The target is a bacterial flavodoxin, with the sequence: MKTAIVYYSLNGNTEQTANKIAEKIGADLIPVRPVKAYPDTGFAKLFWGGKSVVMGEKPKLQSYTFDADKYDLIIFGSPVWANTIAPPLRTFIVENLSALKGKKFAGITCFTAGGGDKALAKLKGYLGIDSLVAELFLADPKDKPDPANEQKISEFCEKIK

Our starting binder is: MTREEFDKLSKQQKVGYLYFLMYKGKYGGDTVIDWLEEIFSPEELDELFDPKNANFTEEDEAFFDMLMAQ

Predicted starting complex, target first:
């Protein structure tokens, strides 16, 4: 199954997870990056990150290459921001929505305080679909390593094989 | 946090606290929007969200550190 992992990462938790999964299943990595970076520390992170989610922002993205015809499965990887996926992925989905039709989808969330299930529900809504092939929920996997995460990653990879 | 403690926060700190509650998963974005519109006029929100007015102080950073320690 030809697979792409389309992901956004602020502080590396999602990026590390995406790299591990890509290595295990042979997926292409497609990082999306906003032209204007979100603050990643301090009060500014809370203030502007929160605003972006509350206001439903779709930030402009840096250039990326995505040829949807190459892939059967698209895995979205995101941190959880206020029970939803990060705004750069909303832009990606809007820009590619027609090309994403008919694909299979899976989801990866990385969070500090939960909300991954709600974030993936939002993702399904944006994609116009009822289900994901597989879902992965990791709590700060880079910043707070936990041996159980390897089992969760392995189970996720088995579901998408 | 008590209502009295919240009322003593600066405008930026009030916004930050409401976003912290979202961050912790206690409330959704729709609830936070309702609270922002109850607390602030449209003009105040425009001023708060203008990047030229976003002058975060050492007190704001100490407040952030206190929230993250919860």
């Amino acid at each position: 199954m030809k697979t792409a992992i389309v992901y956004y990462s602020l502080n590396g938790n999602t990026e590390q997870t995406a790299n591990k999964i890509a290595e295990k299943i042979g997926a292409d990595l497609i990082p999306v990056r906003p032209v204007k970076a979100y603050p990643d520390t301090g009060f500014a992170k809370l203030f502007w990150g929160g605003k972006s989610v509350v206001m439903g922002e779709k930030p402009k993205l840096q250039s990326y290459t995505f040829d949807a015809d190459k892939y059967d499965l698209i895995i979205f990887g995101s941190p959880v921001w206020a029970n939803t996926i990060a705004p750069p992925l909303r832009t990606f989905i809007v820009e590619n929505l027609s090309a994403l039709k008919g694909k299979k989808f899976a989801g990866i969330t990385c969070f500090t305080a939960g909300g991954g299930d709600k974030a993936l529900a939002k993702l399904k809504g944006y994609l116009g679909i009822d289900s994901l092939v597989a879902e992965l929920f990791l709590a700060d996997p880079k910043d707070k390593p936990d041996p159980a995460n390897e089992q969760k990653i392995s189970e996720f990879c088995e579901k998408i094989k | 946090m008590t209502r009295e403690e919240f009322d003593k926060l600066s405008k930026q700190q009030k916004v930050g606290y409401l976003y912290f509650l979202m961050y912790k998963g206690k409330y959704g974005g729709d609830t936070v929007i309702d609270w922002l519109e109850e607390i602030f006029s449209p003009e105040e929100l425009d001023e708060l969200f203008d990047p030229k007015n976003a002058n975060f102080t050492e007190e704001d950073e100490a407040f952030f550190d206190m929230l993250m320690a919860q």

The structures and binding effects we discuss may be plausible, but all are computed rather than measured.

We begin with L36Y+F63Y+F64W, and predicted affinity is far lower than for the starting binder, which stays our reference. In that design, binder Phe64 rests against target Gly42, Phe43 and Leu46, while binder Leu36 and Phe63 only graze the target. The candidate has no reliable bound structure. All three side chains grow, so crowding is possible, but we cannot single out a cause.

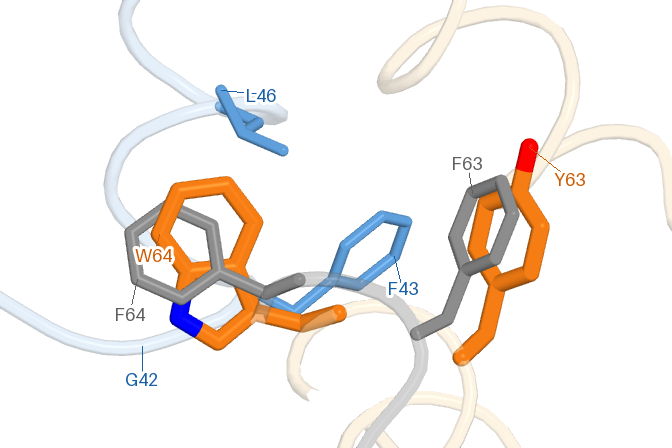
F64W and F63Y beside target Gly42, Phe43 and Leu46, with old side chains in gray, new ones in orange and target residues in blue. Only one of the repeated predictions is pictured each time, with dashes for its possible hydrogen bonds; the discussion ignores those that don't recur across predictions.

With Y19F+F64H, computed binding goes up. Binder residue 19, in helix 2, sheds its hydroxyl and still lies against target Leu46, Phe47, Gly50, Lys51 and Val54, a largely nonpolar surface. In helix 5, binder His64 keeps the contacts of the old phenylalanine and adds a hydrogen bond to the backbone of target Gly42, something a phenyl ring cannot offer. Binder Pro51 also meets target Trp48. Either substitution could be responsible, and both go into the new reference.

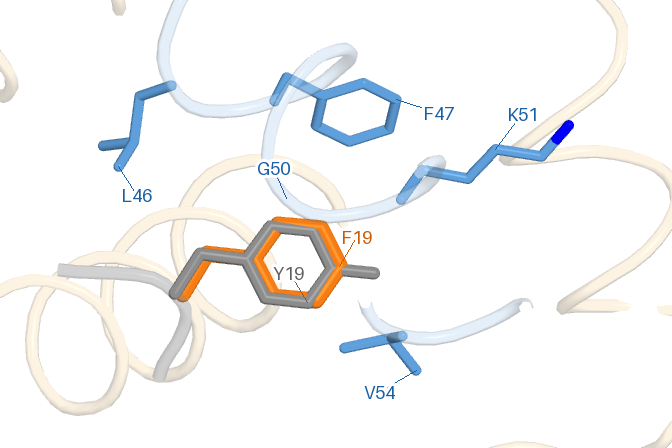
Y19F among target Leu46, Phe47, Gly50, Lys51 and Val54.

The next candidate, F19Q+L36I+L67K, is predicted to diminish binding sharply, and we set it aside. Binder Leu36 and Leu67 have little or no contact with the target, whereas Phe19 sits at the center of the interface. Replacing that ring with a polar amide is the likeliest cause, though there is no trustworthy complex to inspect.

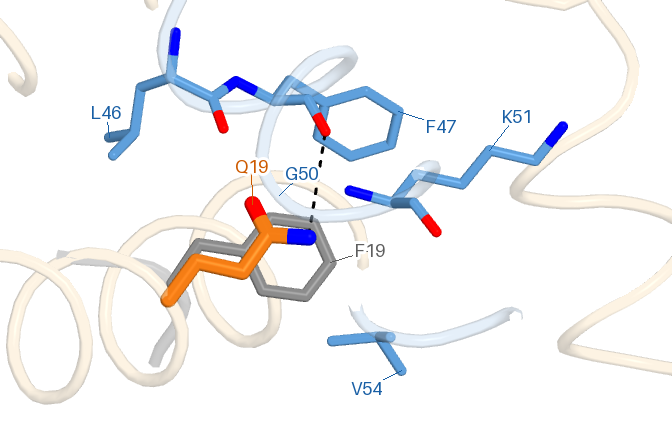
F19Q with target Leu46, Phe47, Gly50, Lys51 and Val54.

For M22H+P51I+A54F, predicted affinity is about the same. Binder Met22 touches target Gly50, Val54 and Ala82, and the histidine touches Val53 and Val54. In the binder's loop, Ile51 trades target Trp48 for Lys36, while the larger Phe54 keeps Trp48 and reaches Lys36 and Pro39. Elsewhere, binder Met68 gains target Leu46 as Phe19 and Tyr23 lose it, and binder Phe56 loses target Trp48. The gains and losses may simply cancel, and the reference stands.

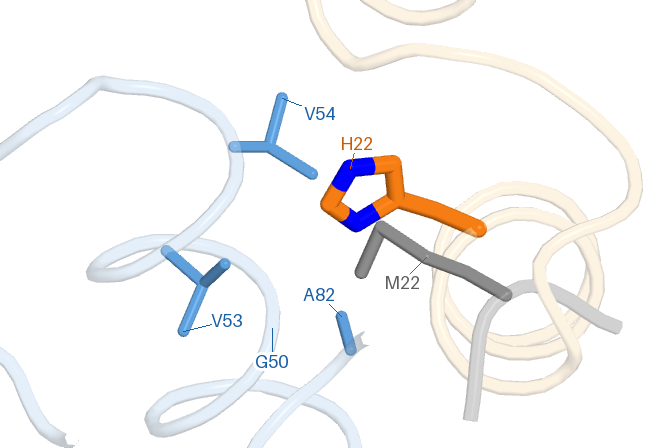
M22H near target Gly50, Val53, Val54 and Ala82.

When we make F49I+D50M, predicted affinity decreases, so neither substitution is kept. Binder Phe49, in helix 4, spans target Phe47, Lys51 and Met55. Isoleucine holds on to Lys51 and Met55 but misses Phe47, and binder Gln12 slips off target Phe43. Binder residue 50 only brushes target Trp48 before and after, which suggests that the lost contact between aromatic rings matters more.

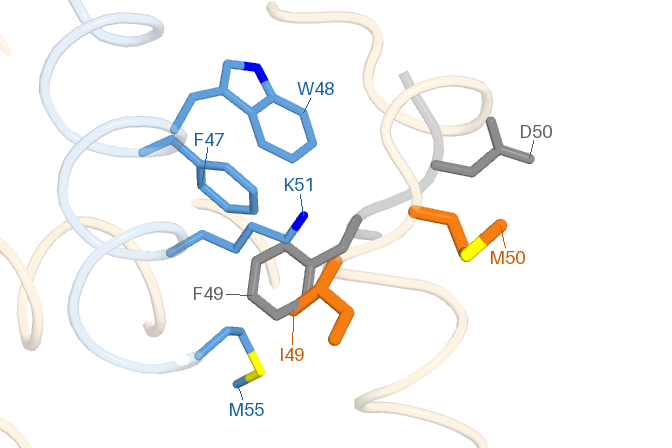
F49I and D50M alongside target Phe47, Trp48, Lys51 and Met55.

Now take G16I+H64M: computed binding goes down steeply. The candidate cannot be placed on the target with confidence, and we drop it. Methionine would give up the hydrogen bond from binder His64 to target Gly42. Isoleucine puts a branched side chain where binder Gly16 lies just within reach of target Phe43 and Leu46, and it may not fit.

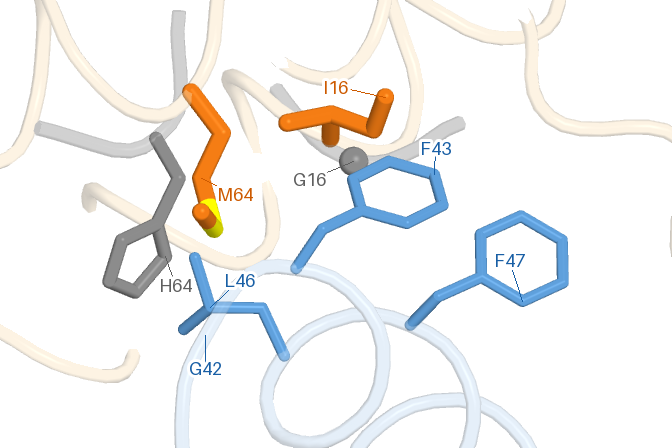
H64M and G16I with target Gly42, Phe43, Leu46 and Phe47.

G16I+F56I gives a much lower predicted affinity, again with no dependable complex and no change of reference. Binder Phe56 extends from a loop across target Phe43, Ala44, Phe47 and Trp48, an aromatic patch that isoleucine would probably cover less well. G16I is shared with the previous candidate, which makes it a suspect too, but neither candidate isolates it.

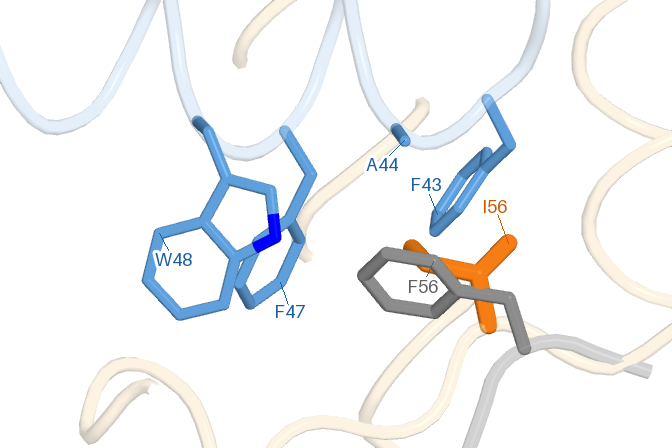
F56I, laid onto the reference's pose, beside target Phe43, Ala44, Phe47 and Trp48.

The pair F49H+D60N is predicted to diminish binding greatly, and it is not carried forward. Histidine brings a smaller, more polar ring to the binder site facing target Phe47, Lys51 and Met55. Asparagine removes the charge of binder Asp60, which lies against target Phe43. With the bound arrangement uncertain, we cannot separate these effects.

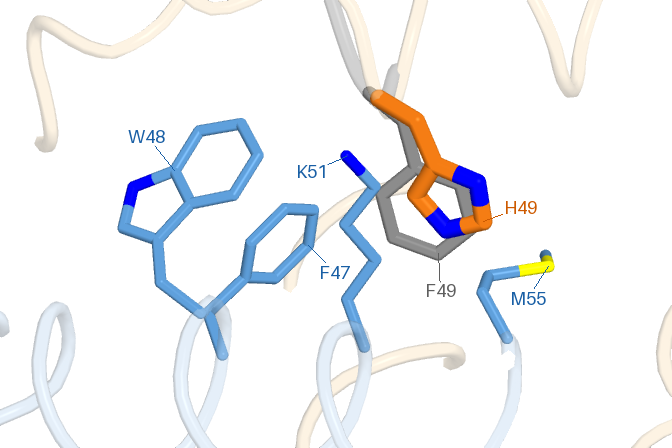
F49H next to target Phe47, Trp48, Lys51 and Met55.

With F63Y alone, computed binding holds roughly steady. Either ring at binder position 63 only skims target Phe43, so the hydroxyl seems to matter little, and we keep the reference. This points toward L36Y or F64W as the trouble in our first candidate.

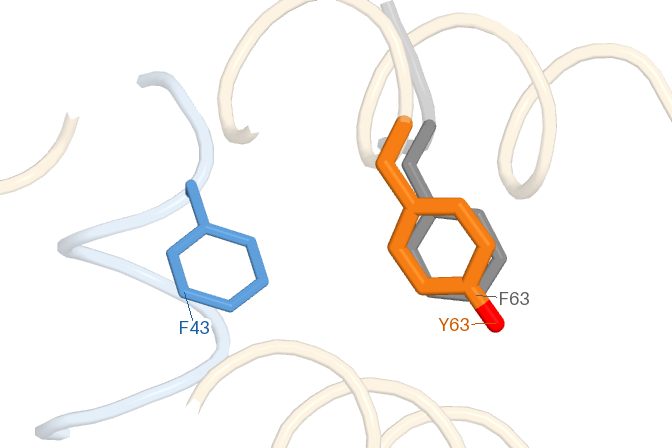
F63Y beside target Phe43.

For Q12L+F19D+M22V, predicted affinity decreases drastically, no credible complex emerges, and the reference is unchanged. Binder Gln12 normally contacts target Phe43, and binder Met22 contacts target Gly50, Val54 and Ala82, so both substitutions could contribute. The stronger suspect is binder Asp19, because burying a charge against a nonpolar surface means stripping away its water with little in return.

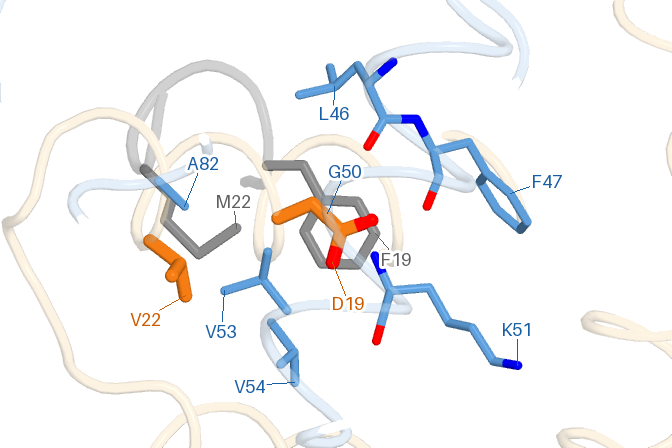
F19D and M22V with target Leu46, Phe47, Gly50, Lys51, Val53, Val54 and Ala82.

The single substitution G16V is predicted to boost binding. Where glycine made only glancing contact, binder Val16 nestles against target Phe43, Leu46 and Phe47. Binder Gln12 gains target Phe47 and binder Gln13 gains target Phe43, although binder Phe19 and Phe20 lose target Leu46. Valine apparently fills a hydrophobic gap. Isoleucine, one carbon larger, may have overfilled it, or its companion substitutions may have done the damage. Val16 joins the reference.

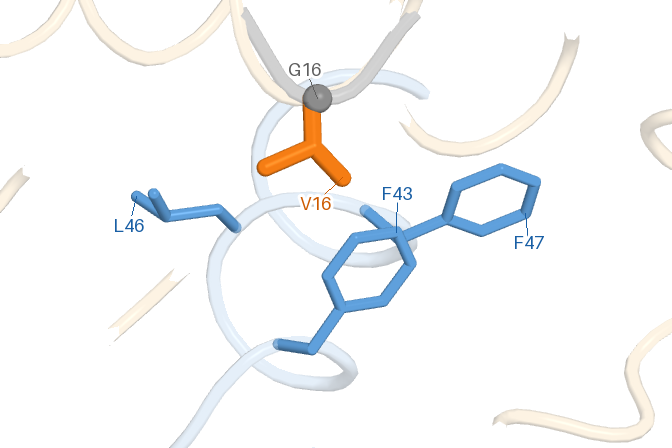
G16V against target Phe43, Leu46 and Phe47.

M22N leaves predicted affinity essentially unchanged. In the current reference, binder Met22 reaches target Val54 and Ala82. The shorter, polar asparagine retains only Val54, and binder Phe56 loses target Trp48. A long hydrophobic side chain seems dispensable here, but the reference stays as it is.

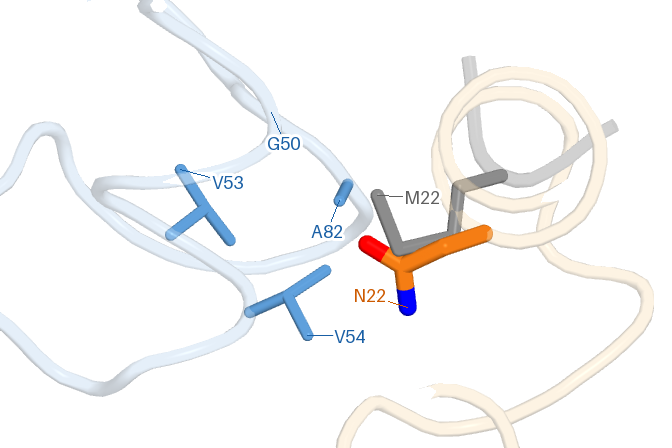
M22N near target Gly50, Val53, Val54 and Ala82.

With Y23E, computed binding goes down a long way, and the candidate is set aside. Binder Tyr23 leans on target Leu46, and the glutamate version has no convincing placement on the target. Plausibly, it sacrifices nonpolar contact and introduces a charge that finds no compensating partner in this design.

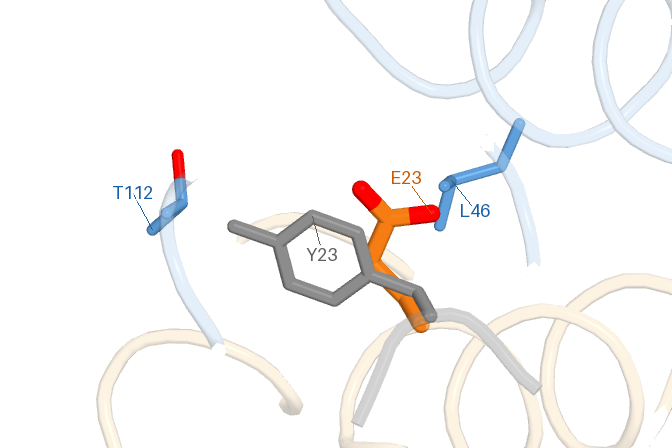
Y23E, laid onto the reference's pose, with target Leu46 and Thr112.

Next comes Y23E+G29Q+I33R, and predicted affinity is higher. Binder Glu23 now forms a hydrogen bond to the backbone of target Ala82. In helix 3, binder Gln29 replaces a glycine that scarcely reached the target, and it both touches target Val53 and hydrogen-bonds to its backbone. Binder Arg33 lies on target Val54, where isoleucine had contacted Met55. Binder Phe19 regains target Leu46 as His64 loses it, and binder Met22 picks up target Val53.

So the same glutamate that was damaging alone is accommodated in this company. Perhaps the helix 3 substitutions hold the binder where Glu23 can find its partner. All three enter the reference.

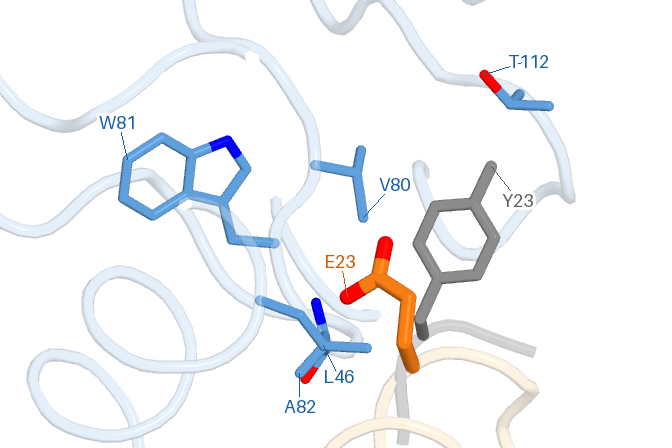
Y23E with target Leu46, Val80, Trp81, Ala82 and Thr112.

On adding M22N+E37Y, predicted affinity increases. Binder Glu37 had no lasting contact with the target, but tyrosine reaches target Met55, whose sulfur-containing side chain pairs well with aromatic rings. Binder Arg33 also gains Met55, and binder His64 recovers target Leu46. Meanwhile binder Asn22 keeps only target Val54, and binder Gln29, Phe49 and Phe56 lose packing against target Val53, Met55 and Trp48, respectively. Since M22N was neutral earlier, Tyr37 is the likelier contributor, though that test used a different background. Both substitutions are carried forward.

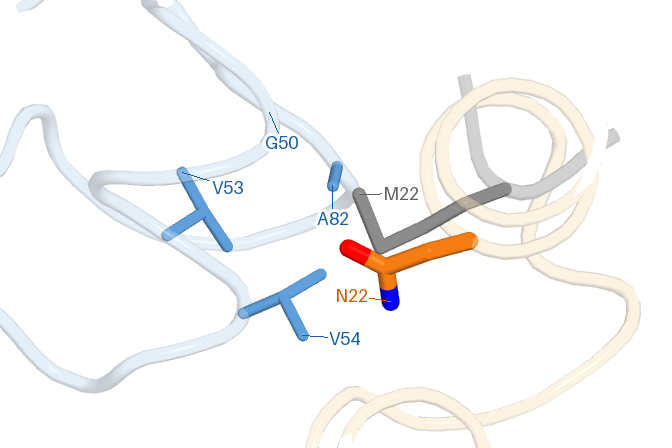
M22N beside target Gly50, Val53, Val54 and Ala82.

After F19L, computed binding is about where it was. Binder Leu19 still covers target Phe47, Gly50, Lys51 and Val54 but misses Leu46, which binder Phe20 and Glu23 now touch. Binder Phe49 regains target Met55, and binder Gln13 loses target Phe43. Position 19 appears to need hydrophobic bulk more than aromaticity. The reference keeps phenylalanine.

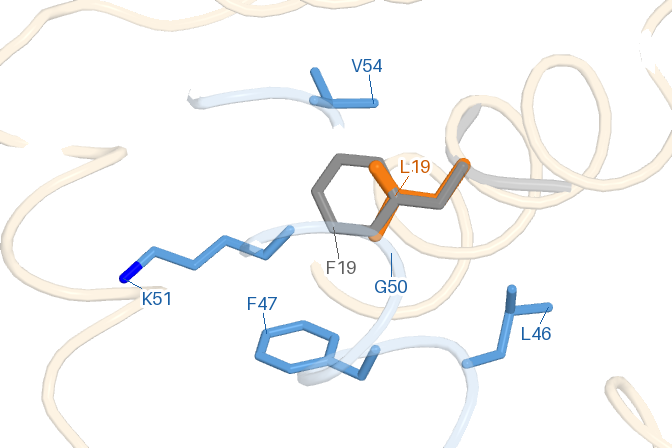
F19L among target Leu46, Phe47, Gly50, Lys51 and Val54.

For F20T+N22H+F49G, predicted affinity is far lower, and we keep none of the three. There is no reliable complex to read, but binder Phe20 hardly reaches target Leu46, and histidine at binder position 22 appeared earlier in a neutral candidate. Suspicion therefore falls on binder Gly49, which removes the ring facing target Phe47 and Lys51 and may also loosen helix 4.

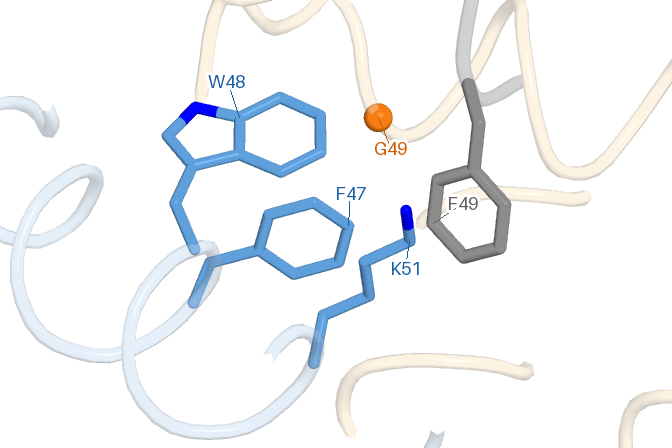
F49G next to target Phe47, Trp48 and Lys51.

E23M+L48F+F56M is predicted to diminish binding severely, leaving the reference in place. Binder Met23 touches target Leu46 but gives up the hydrogen bond to Ala82. Binder residue 48 remains at the fringe of target Phe47. Binder Met56 keeps target Phe43, Ala44 and Phe47, though a flexible chain may fit them less well than a ring. Binder Gln13 and Pro51 also lose target Phe43 and Trp48, respectively. Several of these changes may share the cost.

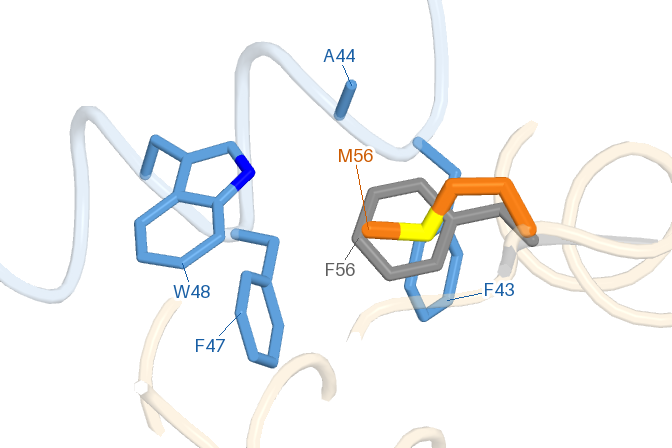
F56M with target Phe43, Ala44, Phe47 and Trp48.

The best design overall carries G16V+Y19F+M22N+Y23E+G29Q+I33R+E37Y+F64H. Its predicted affinity is far higher than the starting binder's, and its interface is modelled with confidence. Its sequence is: MTREEFDKLSKQQKVVYLFFLNEKGKYGQDTVRDWLYEIFSPEELDELFDPKNANFTEEDEAFHDMLMAQ

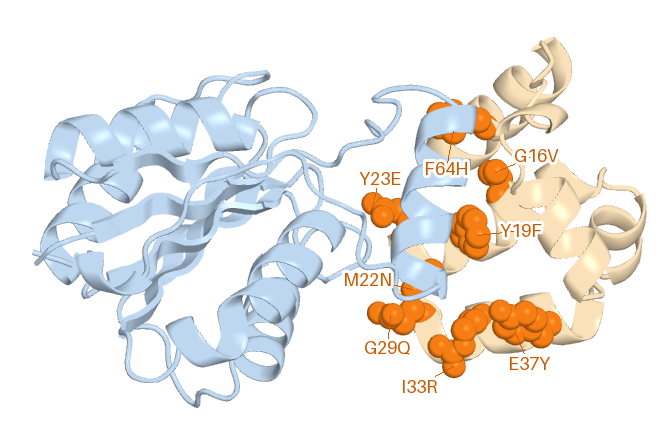
The whole final complex, with the target in pale blue, the binder in pale orange and side chains that differ from the start as orange spheres.

What, then, does this flavodoxin want from a binder? The predictions favor hydrophobic cover for the target helix bearing Phe43, Leu46, Phe47, Val54 and Met55. On the binder, that means valine at 16, phenylalanine or leucine at 19, and probably phenylalanines at 49 and 56, with Tyr37 extending the cover to target Met55.

Around that core, they favor polar side chains that reach the target's backbone: binder His64 to Gly42, Glu23 to Ala82 and Gln29 to Val53. These arrived in combinations, and Glu23 is favored only alongside Gln29 and Arg33. Binder positions 22 and 63 look more forgiving. The predictions argue against glutamate at 23 on its own and, less directly, against a strongly polar or charged residue at 19, isoleucine at 16, and replacing the phenyl rings at 49 and 56.